# Designing a minibinder for a DsbA-like protein from Bacillota

The target was a DsbA-like thioredoxin domain-containing protein from Bacillota, and the sequence used may represent one domain of it. The site considered here lies near the C-terminus of that sequence, where a β-strand leads through a loop into a helix.

Target sequence: MEVFLMSDLEIHIDFACPFSYLGGEKYLQFLEKNNQPLDKFRFRSFQLQPNDNNQNPSYLDNRMKGSNFNSKEEYISFFNNGIGKAANELGLHYDVEHIVSKNSINAHLGLQFAIEQGKQAEYFREVMAGHWEQGKDYFDITYIEGVLRSLNLDVESFHQHLEQYKQGVADDIMLANQRGIHSVPTFYKDRVLLNGTGSDDIFETF

Starting minibinder, 82 residues: MEALYKHQKKLLKEIKKALREGDTEKADELIKLFNELNEIQAAPDFMKNYDEKEDRVVEAIEEEDEPSIATQARIWIRILRQ

All structures and binding outcomes described here came from computation, and none was measured. Each mutant carried one substitution in the binder and was compared with the current lead, the best design up to that point. The first lead was the starting design, which the modelling could not place on the target with confidence.

## A42Y

A42Y, in helix 2 of the binder, ranked about the same as the starting design. Tyrosine replaced a methyl group with a large aromatic ring and a hydroxyl, but the binder's position remained uncertain and no contacts could be assigned to either side chain. The substitution was not kept.

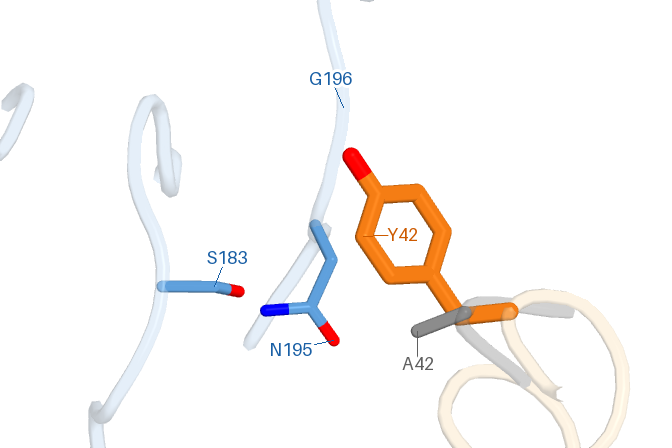
A42Y near target residues S183, N195 and G196, with the old side chain in gray, the new one in orange and the target's residues in blue. These views use one predicted model apiece and draw its polar contacts as dashes; the text follows the consensus of the predictions, so the two can differ.

## Y5K

Y5K, near the start of helix 1, was predicted to leave binding essentially unchanged. It exchanged an aromatic ring for a flexible, positively charged chain. Neither version had a dependable binding geometry, so the comparison said little about the chemistry of this position, and Y5 stayed.

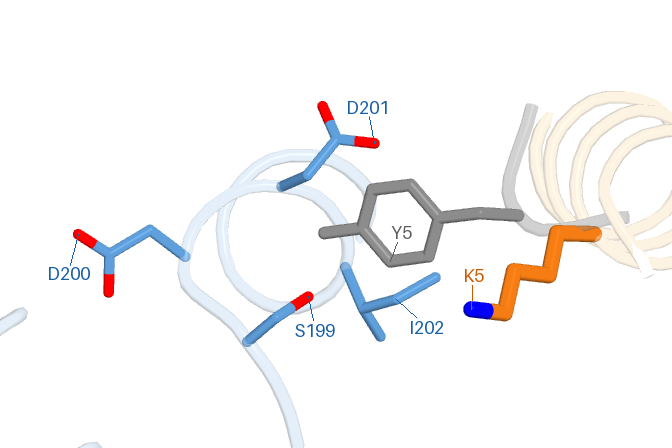
Y5K with target residues S199, D200, D201 and I202.

## Y5F

The more conservative Y5F also ranked level with the starting design. Phenylalanine kept the ring and removed only the hydroxyl, and the binder still had no well-defined place on the target. The current lead remained the original sequence.

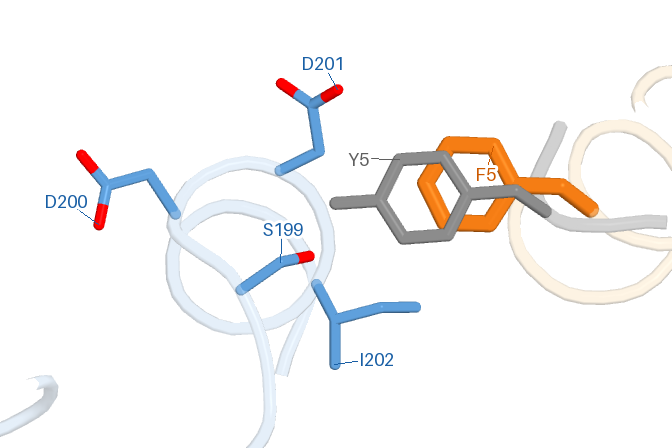
Y5F beside target residues S199, D200, D201 and I202.

## N35I

N35I, in helix 2, was predicted to diminish binding. A polar amide gave way to a branched hydrocarbon that cannot form side-chain hydrogen bonds. With both complexes uncertain, no particular contact could explain the decline. The asparagine was retained.

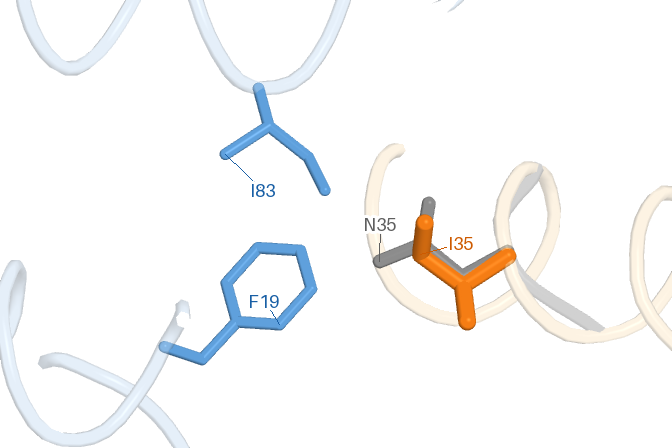
An overlay of N35I with target residues F19 and I83.

## N38S

N38S was predicted to strengthen binding, and this mutant became the current lead. For the first time, the binder took up a confidently modelled position. S38, in helix 2, formed a hydrogen bond with the backbone of target L193 and packed against target N195, both in the β-strand.

Serine is shorter than asparagine and holds its hydroxyl close to the main chain. A plausible inference is that it let the helix approach the strand closely while still supplying a partner for a backbone polar group. From here on, substitutions could be interpreted against a defined interface.

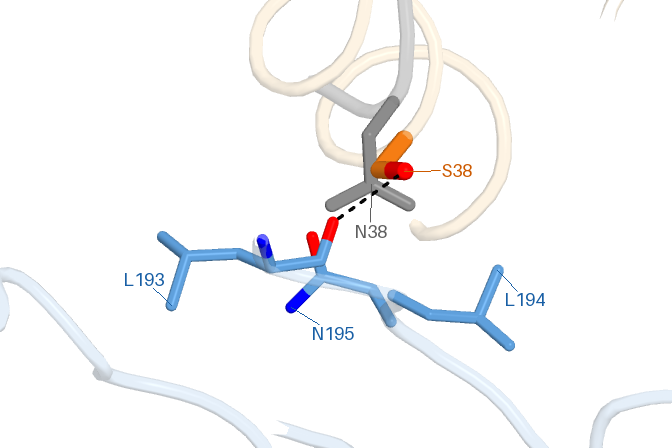
N38S with target residues L193, L194 and N195.

## K16H

K16H, in helix 1, made no appreciable difference to predicted binding. The lysine had formed a hydrogen bond with the backbone of T205, in the target's terminal helix. Histidine preserved that bond and also packed against target F4, T205 and F206. The broader contact did not improve the ranking, and the current lead kept K16.

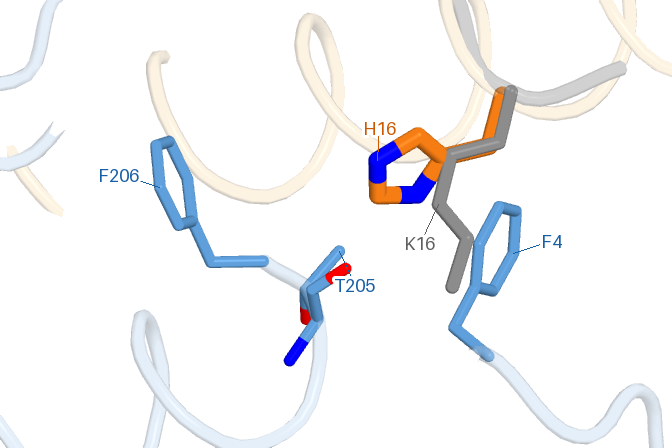
K16H with target residues F4, T205 and F206.

## K13R

With K13R, the ranking stayed about where it was. K13, in helix 1, had rested against target T205, whereas arginine only grazed it. Elsewhere, binder K9 gained a salt bridge with target E204. The changes may have offset one another, or both may have been minor. The mutant was not carried forward.

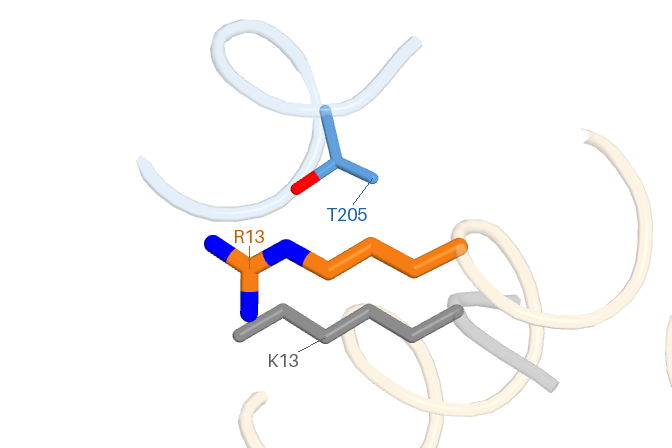
K13R next to target residue T205.

## I15V

Shortening a helix 1 side chain by one carbon, I15V ranked on a par with the current lead. Isoleucine had packed against V192 in the target strand, and valine scarcely reached it. Meanwhile binder K9 came to lie against target D201, and binder K16 gained a hydrogen bond to the backbone of target F206. Full contact with V192 therefore seemed dispensable at this position, but the substitution offered no advantage and I15 stayed.

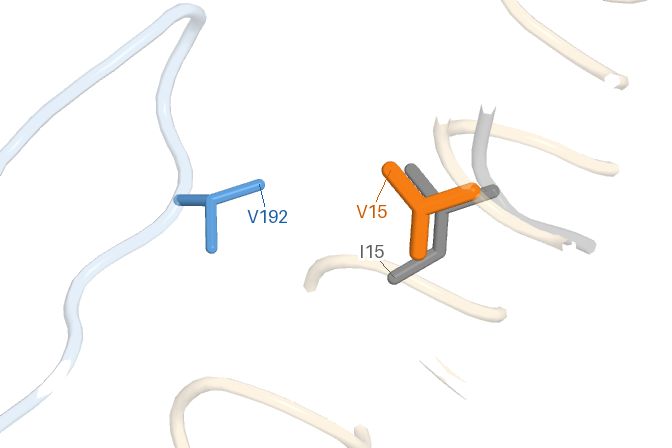
I15V next to target residue V192.

## N35I revisited

Made in the binder that now carried S38, N35I ranked far worse. In the current lead, N35 hydrogen-bonded to the backbone of target R191 and L193 and packed against L193. With isoleucine, the complex could no longer be modelled reliably, and the mutant was discarded.

An asparagine amide can both donate and accept hydrogen bonds, which suits the exposed NH and carbonyl groups of a strand. Isoleucine can do neither. Losing these bonds probably removed an anchor for helix 2, although the models could not show whether the same cause lay behind the earlier N35I result.

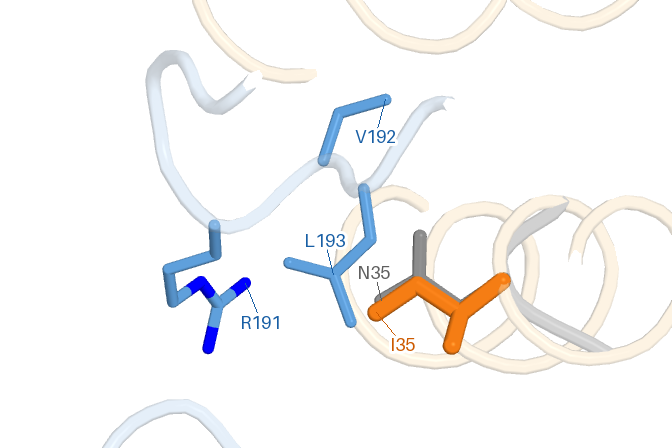
An overlay of N35I with target residues R191, V192 and L193.

## K13E

K13E reversed a charge in helix 1 with little effect on predicted binding. Like arginine before it, glutamate only brushed target T205, against which lysine had packed. Binder K9 gained contact with target D201. Since lysine, arginine and glutamate all ranked alike, position 13 appeared to be peripheral and indifferent to charge. The current lead retained K13.

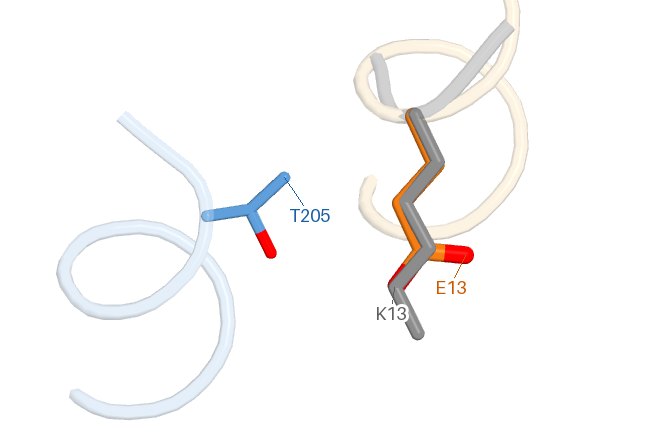
K13E beside target residue T205.

## L19R

L19R, toward the end of helix 1, was predicted to boost binding and was adopted into the current lead. Leucine had made only marginal contact with D190, in the target loop preceding the strand. Arginine packed against D190 and formed a hydrogen bond with its backbone.

The longer side chain, with hydrogen-bond donors at its tip, probably suited this polar loop better than a hydrocarbon did. Although D190 is acidic, the modelled bond was to its main chain and was not a salt bridge. R19 also came close to the positive charge of target R191, but any repulsion was evidently tolerated.

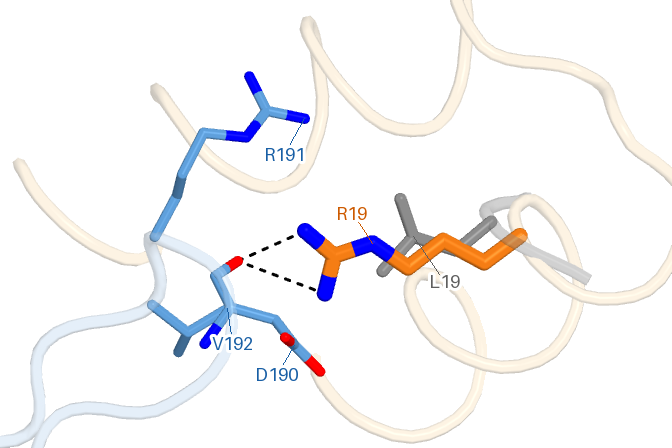
L19R with target residues D190, R191 and V192.

## A42Y revisited

In the background of N38S+L19R, A42Y was predicted to weaken binding. Alanine had packed against target N195 alone. Tyrosine spread across target S183, V184, N195 and G196 and hydrogen-bonded to the backbone of V184, but binder F34 lost its packing against target L193.

The large ring may have shifted helix 2, gaining contacts at the margin at the expense of a more central one. Such a cost could have gone unseen in the starting design, which had no settled interface to disturb. A42 was kept.

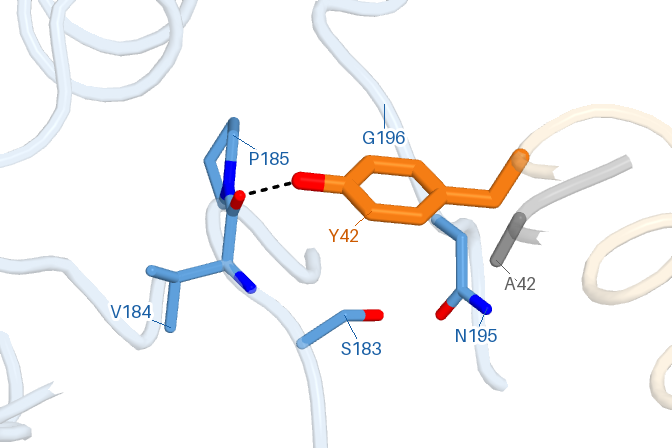
A42Y with target residues S183, V184, P185, N195 and G196.

## K16H revisited

K16H ranked better when introduced alongside S38 and R19, and the mutant became the current lead. Lysine and histidine each formed a hydrogen bond with the backbone of target T205, so the contacts did not explain the gain.

The same substitution had been neutral before L19R, which lies about one helical turn away. Replacing lysine may have eased repulsion from the new arginine, but this was only a conjecture. The two results showed that a substitution's predicted value can depend on the sequence around it.

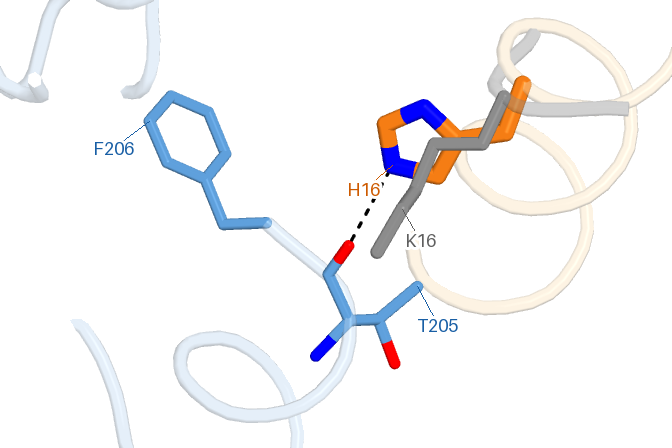
K16H with target residues T205 and F206.

## N35L

N35L was predicted to diminish binding sharply. In the current lead, N35 packed against target V192 and L193 and maintained its hydrogen bonds to the backbone of R191 and L193. The leucine mutant had no trustworthy docked position and was dropped.

Leucine resembles asparagine in size and, unlike isoleucine, does not branch at the β-carbon. That both hydrophobic replacements fared badly suggested that the missing amide mattered more than their shape. Although V192 and L193 have nonpolar side chains, this position appeared to depend on the target's polar backbone.

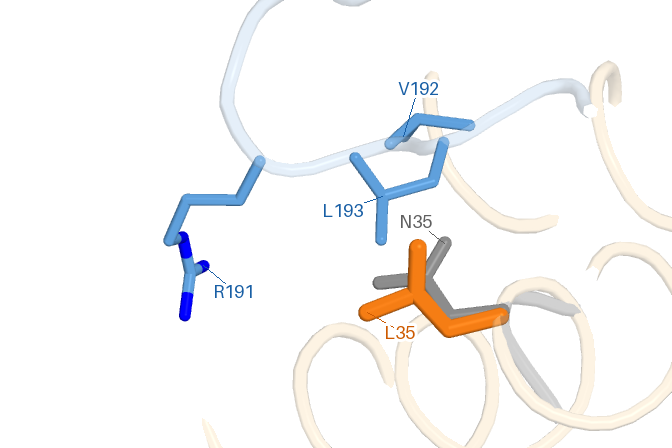
An overlay of N35L with target residues R191, V192 and L193.

## S38D

S38D ranked far below the current lead. Serine's hydrogen bond to the backbone of target L193 disappeared. Aspartate instead packed against L194 and N195 and hydrogen-bonded to both the backbone and the side chain of N195. Elsewhere, binder Y5 gained a hydrogen bond to target S199, and binder K13 packed against target T205.

These additions did not compensate. Aspartate is about as large as the original asparagine and may likewise have been too bulky for the gap. Partly burying its charge, which means stripping away bound water, could have added to the cost. S38 stayed.

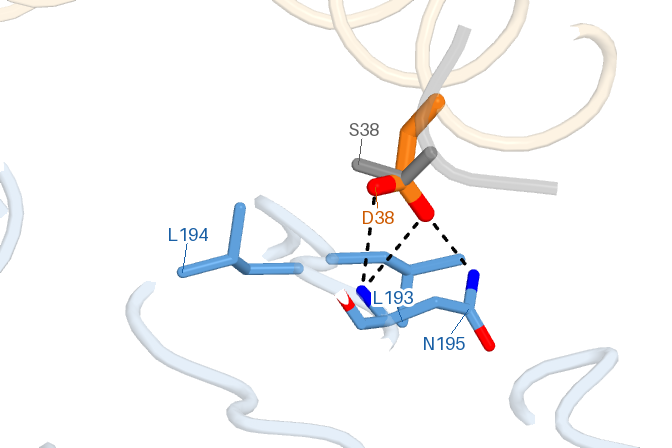
S38D with target residues L193, L194 and N195.

## S38M

A large loss of binding was also predicted for S38M. Methionine is long and nonpolar, and it lacks the hydroxyl that had bonded to the backbone of target L193. The binder's placement became uncertain, and the mutant was set aside. With serine outranking an amide, an acid and a hydrophobic chain, the simplest inference was that position 38 needed to be both small and capable of hydrogen bonding.

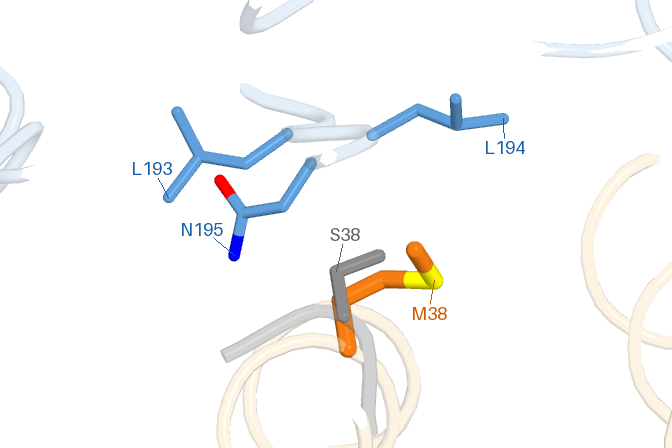
S38M beside target residues L193, L194 and N195.

## L12H

L12H, in the middle of helix 1, was predicted to strengthen binding and gave a new current lead. Leucine had packed against target I202, T205 and F206. Histidine kept the T205 and F206 contacts, exchanged I202 for V192, and added a hydrogen bond to the T205 side chain. Along the same helix, binder Y5 gained packing against target S199, K9 formed a salt bridge with target E204, and K13 packed against target T205.

The imidazole ring offers a flat face for nonpolar neighbours and nitrogen atoms for hydrogen bonding. That combination probably suited a patch where a threonine hydroxyl sits among hydrophobic groups, though the accompanying contacts may also have contributed.

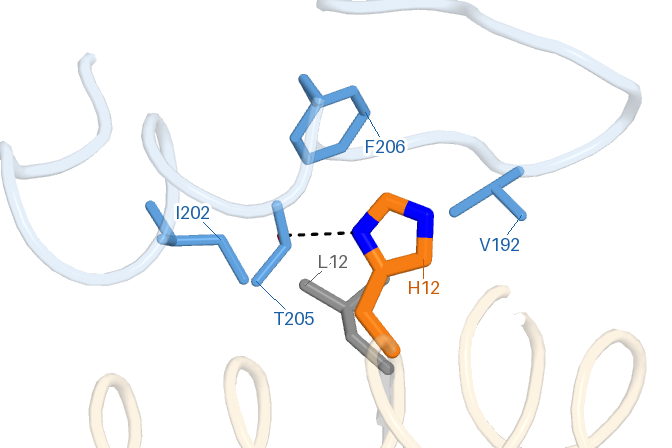
L12H with target residues V192, I202, T205 and F206.

## The final design

The best design overall was L12H+K16H+L19R+N38S. It ranked far better than the starting design, and its interface was predicted with confidence.

Final sequence: MEALYKHQKKLHKEIHKARREGDTEKADELIKLFNELSEIQAAPDFMKNYDEKEDRVVEAIEEEDEPSIATQARIWIRILRQ

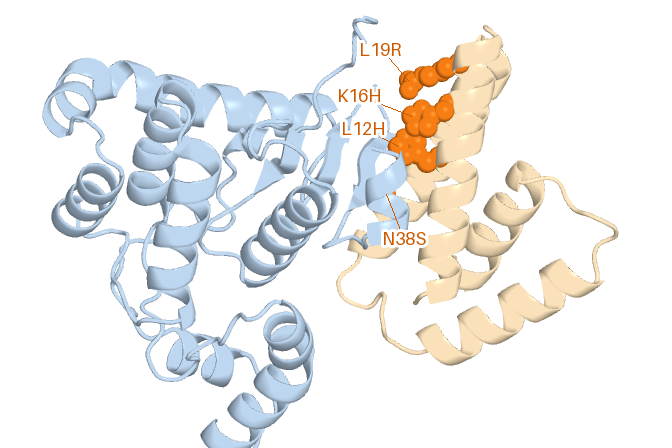
The final complex, with the target in pale blue, the binder in pale orange and the side chains that differ from the start as orange spheres.

## What this target wants from a binder

The predictions favored polar side chains in helix 2 that bond to the backbone in and beside the target's strand. The most sensitive were N35, which engaged target R191 and L193, and the small S38, which engaged L193 and N195 in the final model. A compact alanine was preferred at position 42. Nearby, binder F34 packed against target V192, L193, L194 and I202, while binder I31 and D28 met target R191 through packing and a salt bridge, respectively. These three positions were never varied, so their importance remained untested.

In helix 1, the predictions favored histidine at position 12 against target V192, T205 and F206, and a long hydrogen-bond donor, arginine, at position 19 to reach the backbone of target D190. Histidine at position 16 was preferred once R19 was present. Position 13 tolerated either charge, and position 15 accepted a smaller hydrophobic residue.

The predictions argued against hydrophobic residues at position 35, larger or charged residues at position 38, and a bulky ring at position 42. Added contact alone was a poor guide, and the favored designs were those that preserved the close, hydrogen-bonded fit of helix 2 against the strand.